Editing a minibinder against an FrmR family regulator

The target was a DNA-binding transcriptional regulator of the FrmR family, from Eubacteriales.

Target sequence: MGGLYMNEVHKHNHENTKAVINRLSRAIGHLESVKKMVEDGRDCSEVLIQIAAVKSAVNNIGKIILQDHINNCVVNAVETGDKKVIEDLNKAIEQFIK

Starting binder: HKALKKVKKKIKKHKKALKKFLKNFEKELDDFIDMFKELKKNGSSSDAFRALRKKLKKLVKYAVKELLKFDKQKQKLAAEEAELEAAAAQ

The two are predicted to dock like this:
């Protein structure tokens, strides 16, 4: 049950959070369909095509989250001089993209 | 085998370029921190703060655009590496 209630930042950006959740729900449903394809013995190349599509969808979700985080957090961190937030952000960016 | 080595070299270059970009981005953000500190110290007008904030938002927008290009490059190189590794393992 933990993690369903978000901090103040997520409450402030409800519409972006809703969009991310909707995209996550679609990706979950797509992956469940791929699981069923494997259970049904569908051709390996068919399954791999669908896995690639799910992978792409999840990566795009990550891009949305990252863009939103950068846009919402960087300006405030710079205005307050919070170098720790900036350092943590750059580490997260590097891990996601490298 | 030779092609795989070439792709791995490109991946190393990509990681180095990304790290350099993020280091430069951090330096630019540090410059903005100093500029905001100066406005606060001088008791500058709300218009001065708004103008500086607008410039910062433009920098952030540019940085996001560049980072998406890095992500596209990473996806391309990862796919090429996986294809070559699969061919080599058959």
């Amino acid at each position: 049950m933990g993690g369903l209630y978000m901090n103040e930042v997520h409450k402030h950006n409800h519409e972006n959070t809703k969009a991310v959740i909707n995209r996550l729900s679609r990706a979950i449903g797509h992956l469940e369909s791929v699981k069923k394809m494997v259970e049904d013995g569908r051709d390996c190349s068919e399954v791999l095509i669908q896995i690639a599509a799910v992978k792409s969808a999840v990566n795009n979700i990550g891009k949305i989250i990252l863009q939103d985080h950068i846009n919402n957090c960087v300006v405030n961190a710079v205005e307050t001089g919070d170098k720790k937030v900036i350092e943590d952000l750059n580490k997260a960016i590097e891990q996601f993209i490298k | 085998h030779k092609a795989l080595k070439k792709v791995k070299k490109k991946i190393k270059k990509h990681k180095k370029a990304l790290k350099k970009f993020l280091k430069n981005f951090e330096k630019e953000l540090d410059d903005f921190i100093d500029m905001f500190k100066e406005l606060k110290k001088n008791g500058s007008s709300s218009d001065a703060f708004r103008a500086l904030r607008k410039k910062l938002k433009k920098l952030v927008k540019y940085a996001v655009k560049e980072l998406l290009k890095f992500d596209k490059q990473k996806q391309k190189l990862a796919a090429e590496e996986a294809e070559l590794e699969a061919a080599a393992a058959q």

All structures and binding effects described here were predicted by computation, not measured.

The first mutant was F25I/R53I. Binder Phe25 had only grazed target Asn90, while Arg53 lay against target Val75 and formed a salt bridge with Glu79. Predicted affinity sank far below that of the parent sequence, and no reliable pose emerged. Losing the salt bridge was a plausible cause, though the two edits could not be separated.

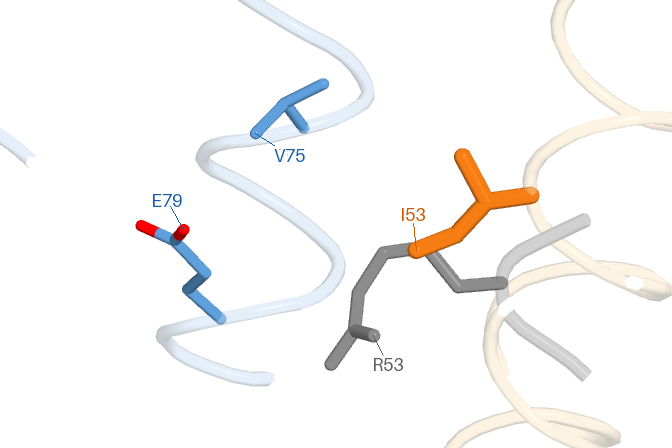
R53I near target Val75 and Glu79, with the old side chain in gray, the new one in orange and target residues in blue. Only one of the repeated predictions is pictured each time, with dashes for its possible hydrogen bonds; the text goes by what most predictions agree on, which may be fewer bonds.

V60A trimmed a binder valine that rested on target Val74. With this edit, the binder was predicted to bind more loosely and could not be placed with confidence. Alanine was probably too short to reach the target helix.

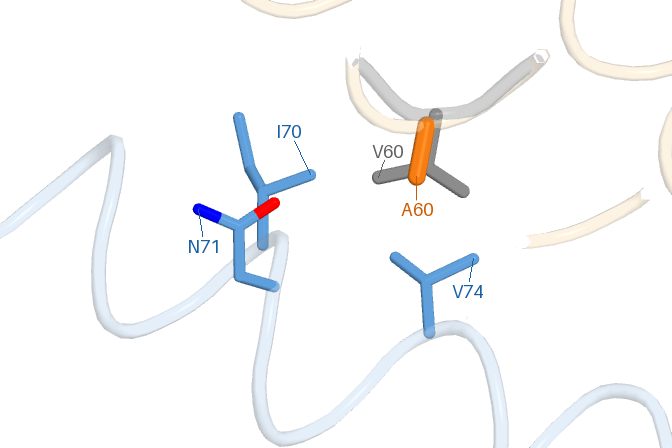
V60A laid onto the parent pose, with target Ile70, Asn71 and Val74.

F32A/L68I changed binder Phe32, which brushed target Val78, and Leu68, which lay along target Lys63 and Gln67. The predicted call was worse, with no dependable pose. Phe32 may have supported the binder's own fold, or the branched isoleucine may have suited its helix less well.

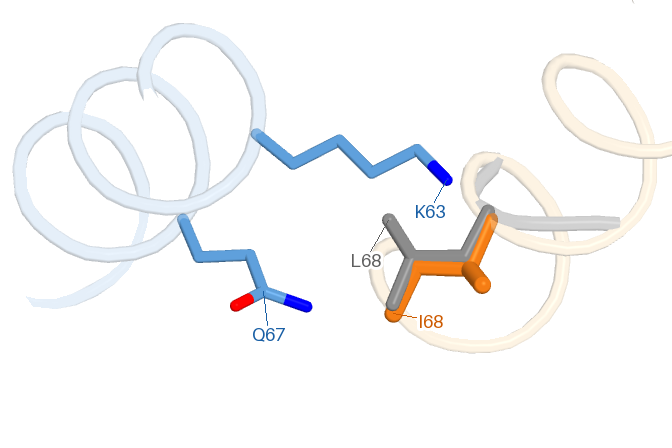
L68I beside target Lys63 and Gln67.

In L56T/F70V, binder Leu56 had covered target Val75 and Val78, and Phe70 had just reached target Ile97. Modelled affinity fell far below the parent's, and the docking became uncertain. A short, polar threonine was presumably a poor cover for two valines, although F70V may have contributed.

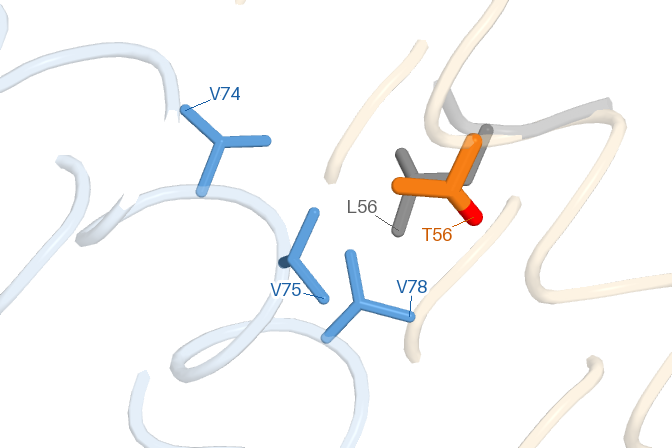
L56T with target Val74, Val75 and Val78.

L22V/L67W altered two binder leucines that shared target Ile93, with Leu22 also meeting target Glu94 and Leu67 meeting target Ile97. With both edits in place, the binder was expected to hold far more loosely, and it found no convincing pose. Shrinking one side chain while enlarging the other probably spoiled the fit around Ile93.

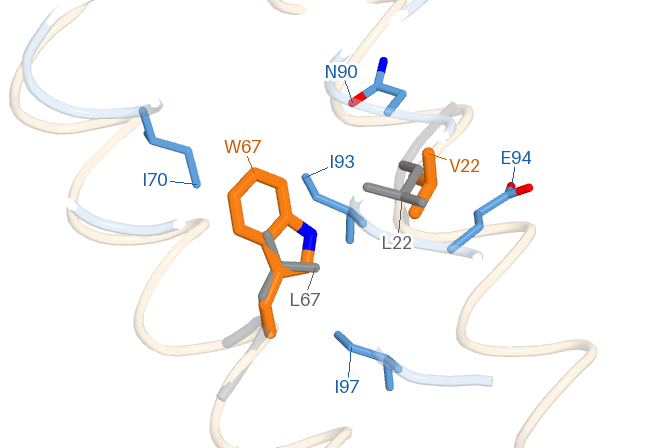
L67W and L22V with target Ile70, Asn90, Ile93, Glu94 and Ile97.

K15R/L22Y/V64P replaced binder Lys15 on target Lys98, Leu22 on target Ile93 and Glu94, and Val64 on target Gln67 and Ile70. The computed verdict was far worse, without a trustworthy complex. Proline was the obvious suspect, since it lacks the backbone amide hydrogen that a helix needs, but it was not tested alone.

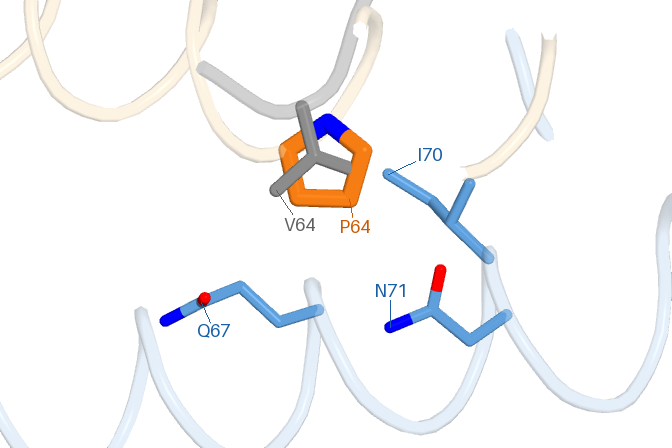
V64P laid onto the parent pose, with target Gln67, Ile70 and Asn71.

V60F put an aromatic ring where the binder's valine had met target Val74. Predicted affinity dropped far below the parent's, and the binder had no well-defined placement. Taken with V60A, this suggested a space suited to a side chain of roughly valine's size.

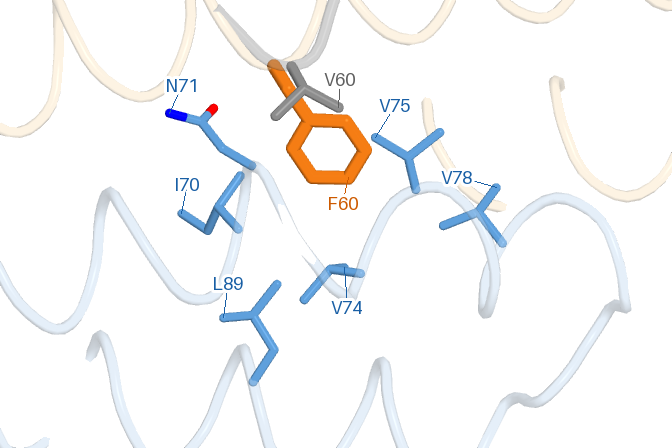
V60F among target Ile70, Asn71, Val74, Val75, Val78 and Leu89.

In L18R/I33F/L67R, binder Leu18 had contacted target Glu94, Ile97 and Lys98; Ile33, target Val78, Gly81 and Lys83; and Leu67, target Ile93 and Ile97. Once edited, the binder was predicted to bind far more weakly, and its pose was unresolved. Two arginines probably made poor partners for the hydrophobic Ile97, and the larger Phe33 may have added crowding.

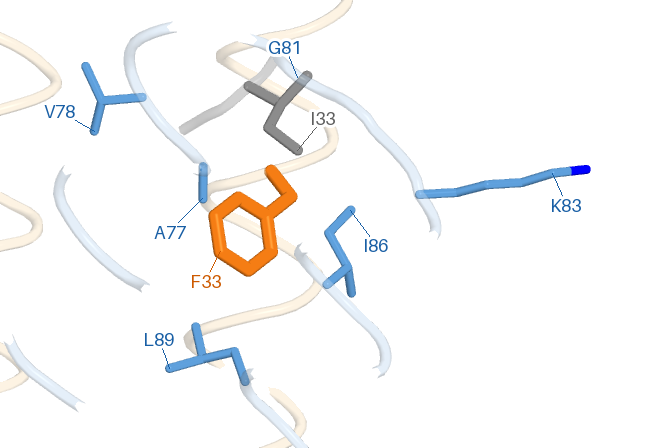
I33F near target Val78, Gly81, Lys83 and Ile86.

D30Y replaced a binder aspartate that had scarcely reached target Lys83. The predicted call was better, and the mutant became the parent sequence. Tyr30 lay against target Lys83 and Ile86 and hydrogen-bonded to Glu87. Elsewhere, the backbone of binder Leu22 gained a hydrogen bond to target Asn90, and binder Lys74 exchanged packing on target Ile97 for a bond to the Lys98 backbone. Tyrosine probably helped by covering nonpolar surface while offering the glutamate a hydroxyl in place of a negative charge.

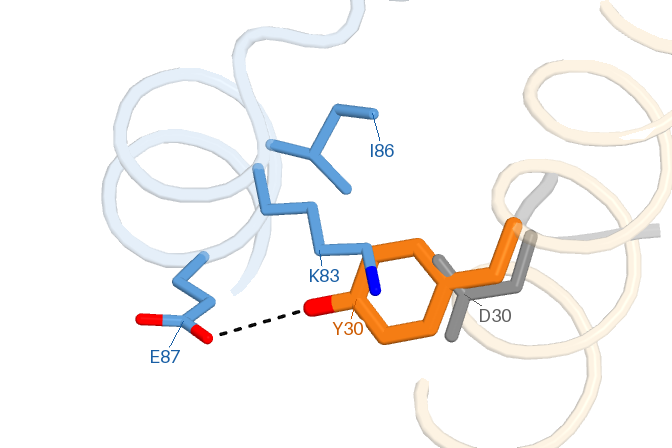
D30Y with target Lys83, Ile86 and Glu87.

F25W/A78N changed binder Phe25, still only skimming target Asn90, and Ala78, which had no lasting target contact. Predicted affinity rose above the parent's, and both edits were carried forward. Trp25 reached target Val74 and hydrogen-bonded to Asn90, while binder Leu22 lost its bond to that asparagine and Leu18 left target Glu94. Asn78 made no steady contact, so the larger ring and its NH donor were the likelier explanation, though this was not isolated.

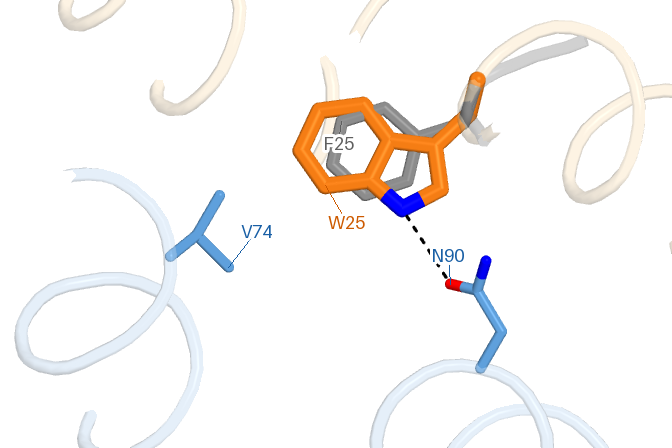
F25W with target Val74 and Asn90.

In H14N/L29F/K74R, binder His14 had grazed target Ile97, Leu29 had sat among target Val74, Val78 and Ile86, and Lys74 had bonded to the target backbone at Ile97 and Lys98. With these edits, the binder was modelled as binding more loosely. Phe29 kept the same neighbours, Asn14 made no steady contact, and Arg74 lacked the bond to Lys98. Binder Trp25 left target Val74 and Tyr30 left target Ile86, hinting that the new ring displaced them.

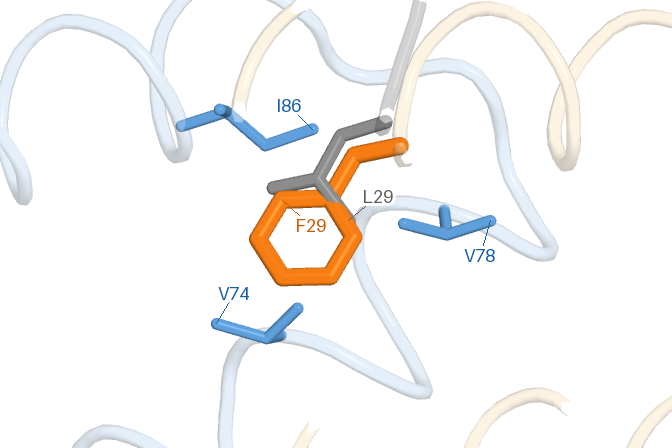
L29F among target Val74, Val78 and Ile86.

E26D/L56E/L68M changed binder Glu26, close to the like charge of target Glu87, along with Leu56 on target Val75 and Val78 and Leu68 on target Lys63. The prediction was far worse, and the pose shifted. Asp26 bonded to target Asn90 and Met68 stayed on Lys63, but Glu56 only brushed target Asn71 and Val74, and binder Leu29 lost target Val74 and Val78. The cost of burying a carboxylate against valines may have driven the rearrangement.

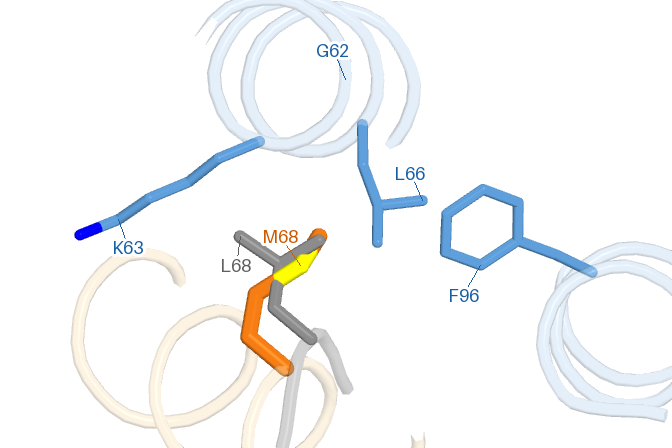
L68M, with the parent binder laid onto the new pose, near target Gly62, Lys63, Leu66 and Phe96.

L67P replaced the binder leucine that spanned target Ile93 and Ile97. Computed affinity sank far below the parent's, leaving no credible pose. Proline probably both removed hydrophobic contact and distorted the binder's second helix.

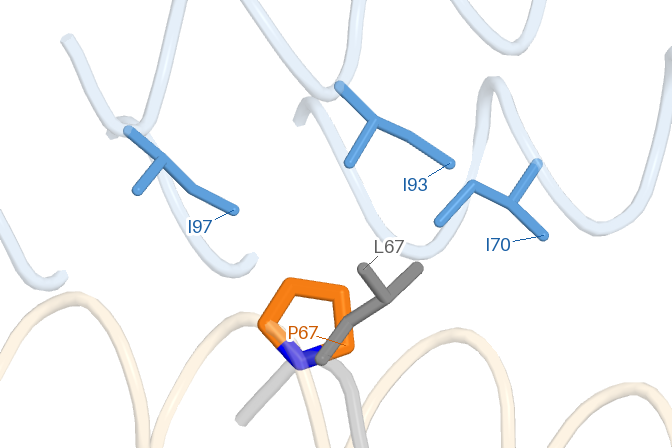
L67P with target Ile70, Ile93 and Ile97.

In V64Y/D71M, binder Val64 had rested on target Gln67 and Ile70, while Asp71 hydrogen-bonded to target Asn59, formed a salt bridge with Lys63 and touched Ile97. With this pair, the binder was expected to bind less tightly. Tyr64 kept the valine's partners, and Met71 lay against target Lys63, Leu66, Phe96 and Ile97 but made neither polar bond. The added packing may not have repaid that loss, or tyrosine may have been too bulky.

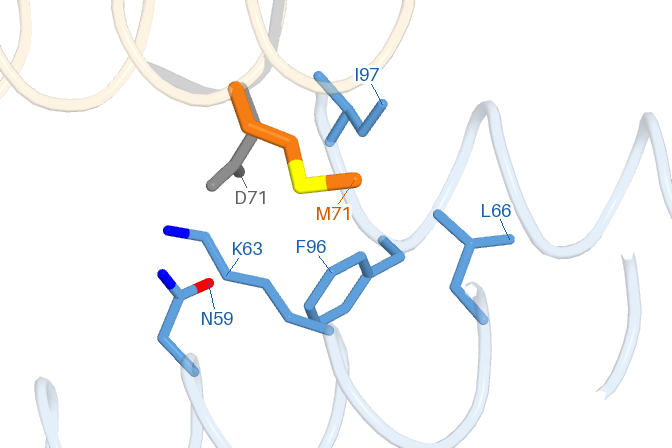
D71M with target Asn59, Lys63, Leu66, Phe96 and Ile97.

L29T/F36P/L67A changed binder Leu29 on target Val74, Val78 and Ile86, Phe36 on target Val78 and Glu79, and Leu67 on target Ile93 and Ile97. The modelled call was far worse, and the complex could not be reliably built. Reducing three hydrophobic side chains while placing proline in a helix offered several likely causes.

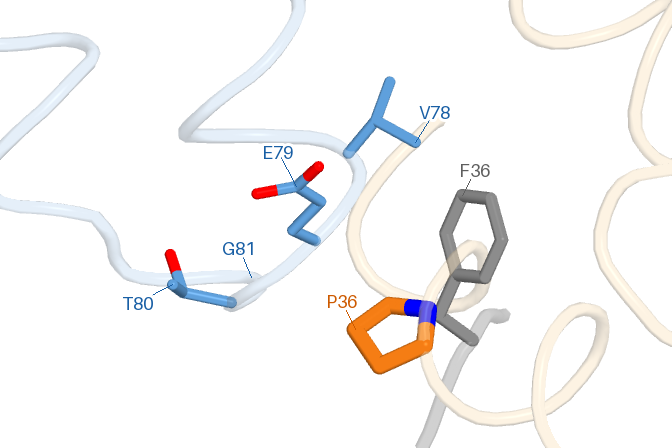
F36P beside target Val78, Glu79, Thr80 and Gly81.

W25Y/L29V/R53D replaced binder Trp25 at target Val74 and Asn90, Leu29 in its hydrophobic cluster, and Arg53, the partner of target Glu79. Predicted affinity fell far below the parent's. Tyr25 made only glancing contacts, Val29 no longer reached target Val78, and Asp53 touched target Tyr5 instead of Glu79. Binder Tyr30 also lost its bond to target Glu87. Smaller side chains and the reversed charge plausibly shared the blame.

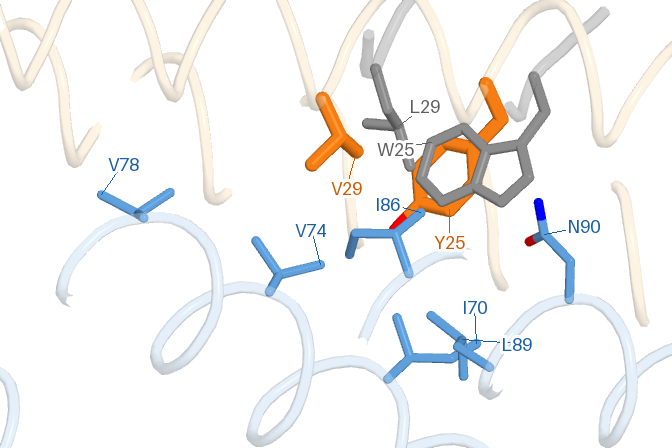
L29V and W25Y with target Ile70, Val74, Val78, Ile86, Leu89 and Asn90.

In H14I/K19R/L29W, binder His14 had skimmed target Ile97, Lys19 had leaned on target Glu94, and Leu29 had met target Val74, Val78 and Ile86. Once these were changed, the binder was predicted to bind far more loosely. Ile14 had no steady contact, Arg19 formed a salt bridge with Glu94, and Trp29 kept the leucine's partners. Binder Trp25, however, moved from target Val74 and Asn90 to Ile70 and Ile93. Crowding at position 29 was again possible, but the contacts did not explain so large a drop.

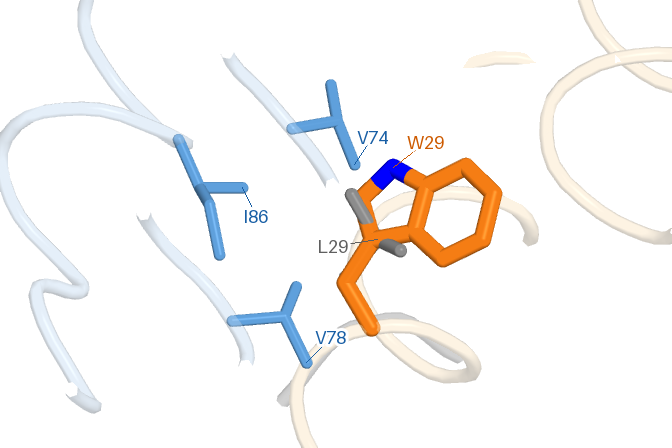
L29W among target Val74, Val78 and Ile86.

V60N/V64I/L68F edited successive turns of the binder's second helix, where Val60 touched target Val74, Val64 touched target Gln67 and Ile70, and Leu68 touched target Lys63. The predicted call was better, and all three edits were kept. Asn60 now met target Ile70, while Ile64 and Phe68 retained the old partners. Binder Trp25 traded target Val74 and Asn90 for Ile70 and Leu89, Leu22 settled against target Asn90, and Asp71 lost its salt bridge to target Lys63. Closer packing around Ile70 may have outweighed the lost polar bonds, but no single edit could be credited.

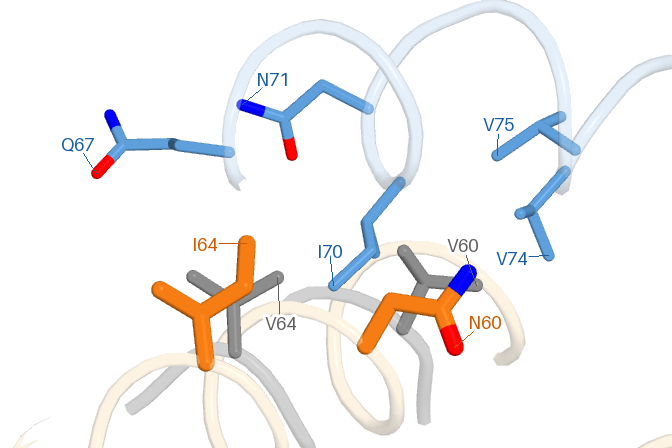
V64I and V60N with target Gln67, Ile70, Asn71, Val74 and Val75.

The best design overall therefore carried F25W/D30Y/V60N/V64I/L68F/A78N. It was predicted to bind far better than the starting binder, with a confidently modelled interface.

Final binder: HKALKKVKKKIKKHKKALKKFLKNWEKELYDFIDMFKELKKNGSSSDAFRALRKKLKKLNKYAIKELFKFDKQKQKLNAEEAELEAAAAQ

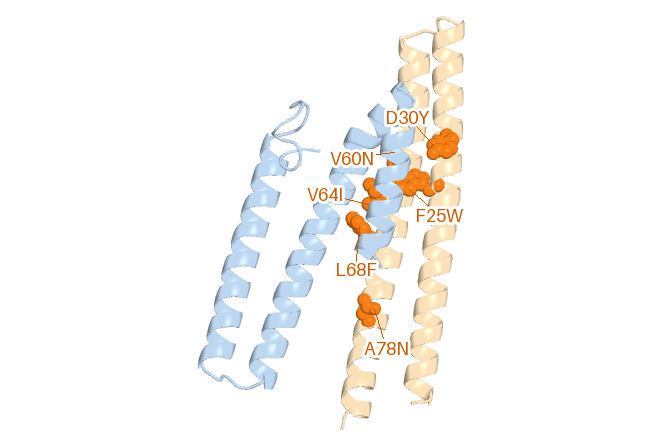
The final complex, with the target in pale blue, the binder in pale orange and side chains that differ from the start as orange spheres.

Taken together, the predictions favored a well-fitted hydrophobic face on two unbroken helices. Binder Leu29, Ile33, Phe36 and Leu56 covered the target patch around Val74, Val75, Val78 and Ile86, while binder Leu18, Leu22 and Leu67 covered target Ile93 and Ile97. Between these patches, the best design placed tryptophan at binder position 25, a valine-sized asparagine at 60 and isoleucine at 64 around target Ile70, with Phe68 on target Lys63. At the edges it kept polar partners, with binder Arg53 and Lys40 for target Glu79, Asp71 for target Asn59, and Lys74 for the backbone of target Lys98. Tyrosine at binder position 30, combining packing with a hydrogen bond, was the one gain traced to a single edit.

The predictions disfavored proline in either helix, charged replacements for the interface leucines, and both alanine and phenylalanine at binder position 60. Every mutant that replaced binder Leu22, Leu29, Arg53, Leu56 or Leu67 also fared worse, usually alongside other edits, so the favored course was to preserve these residues and build contact from the positions around them.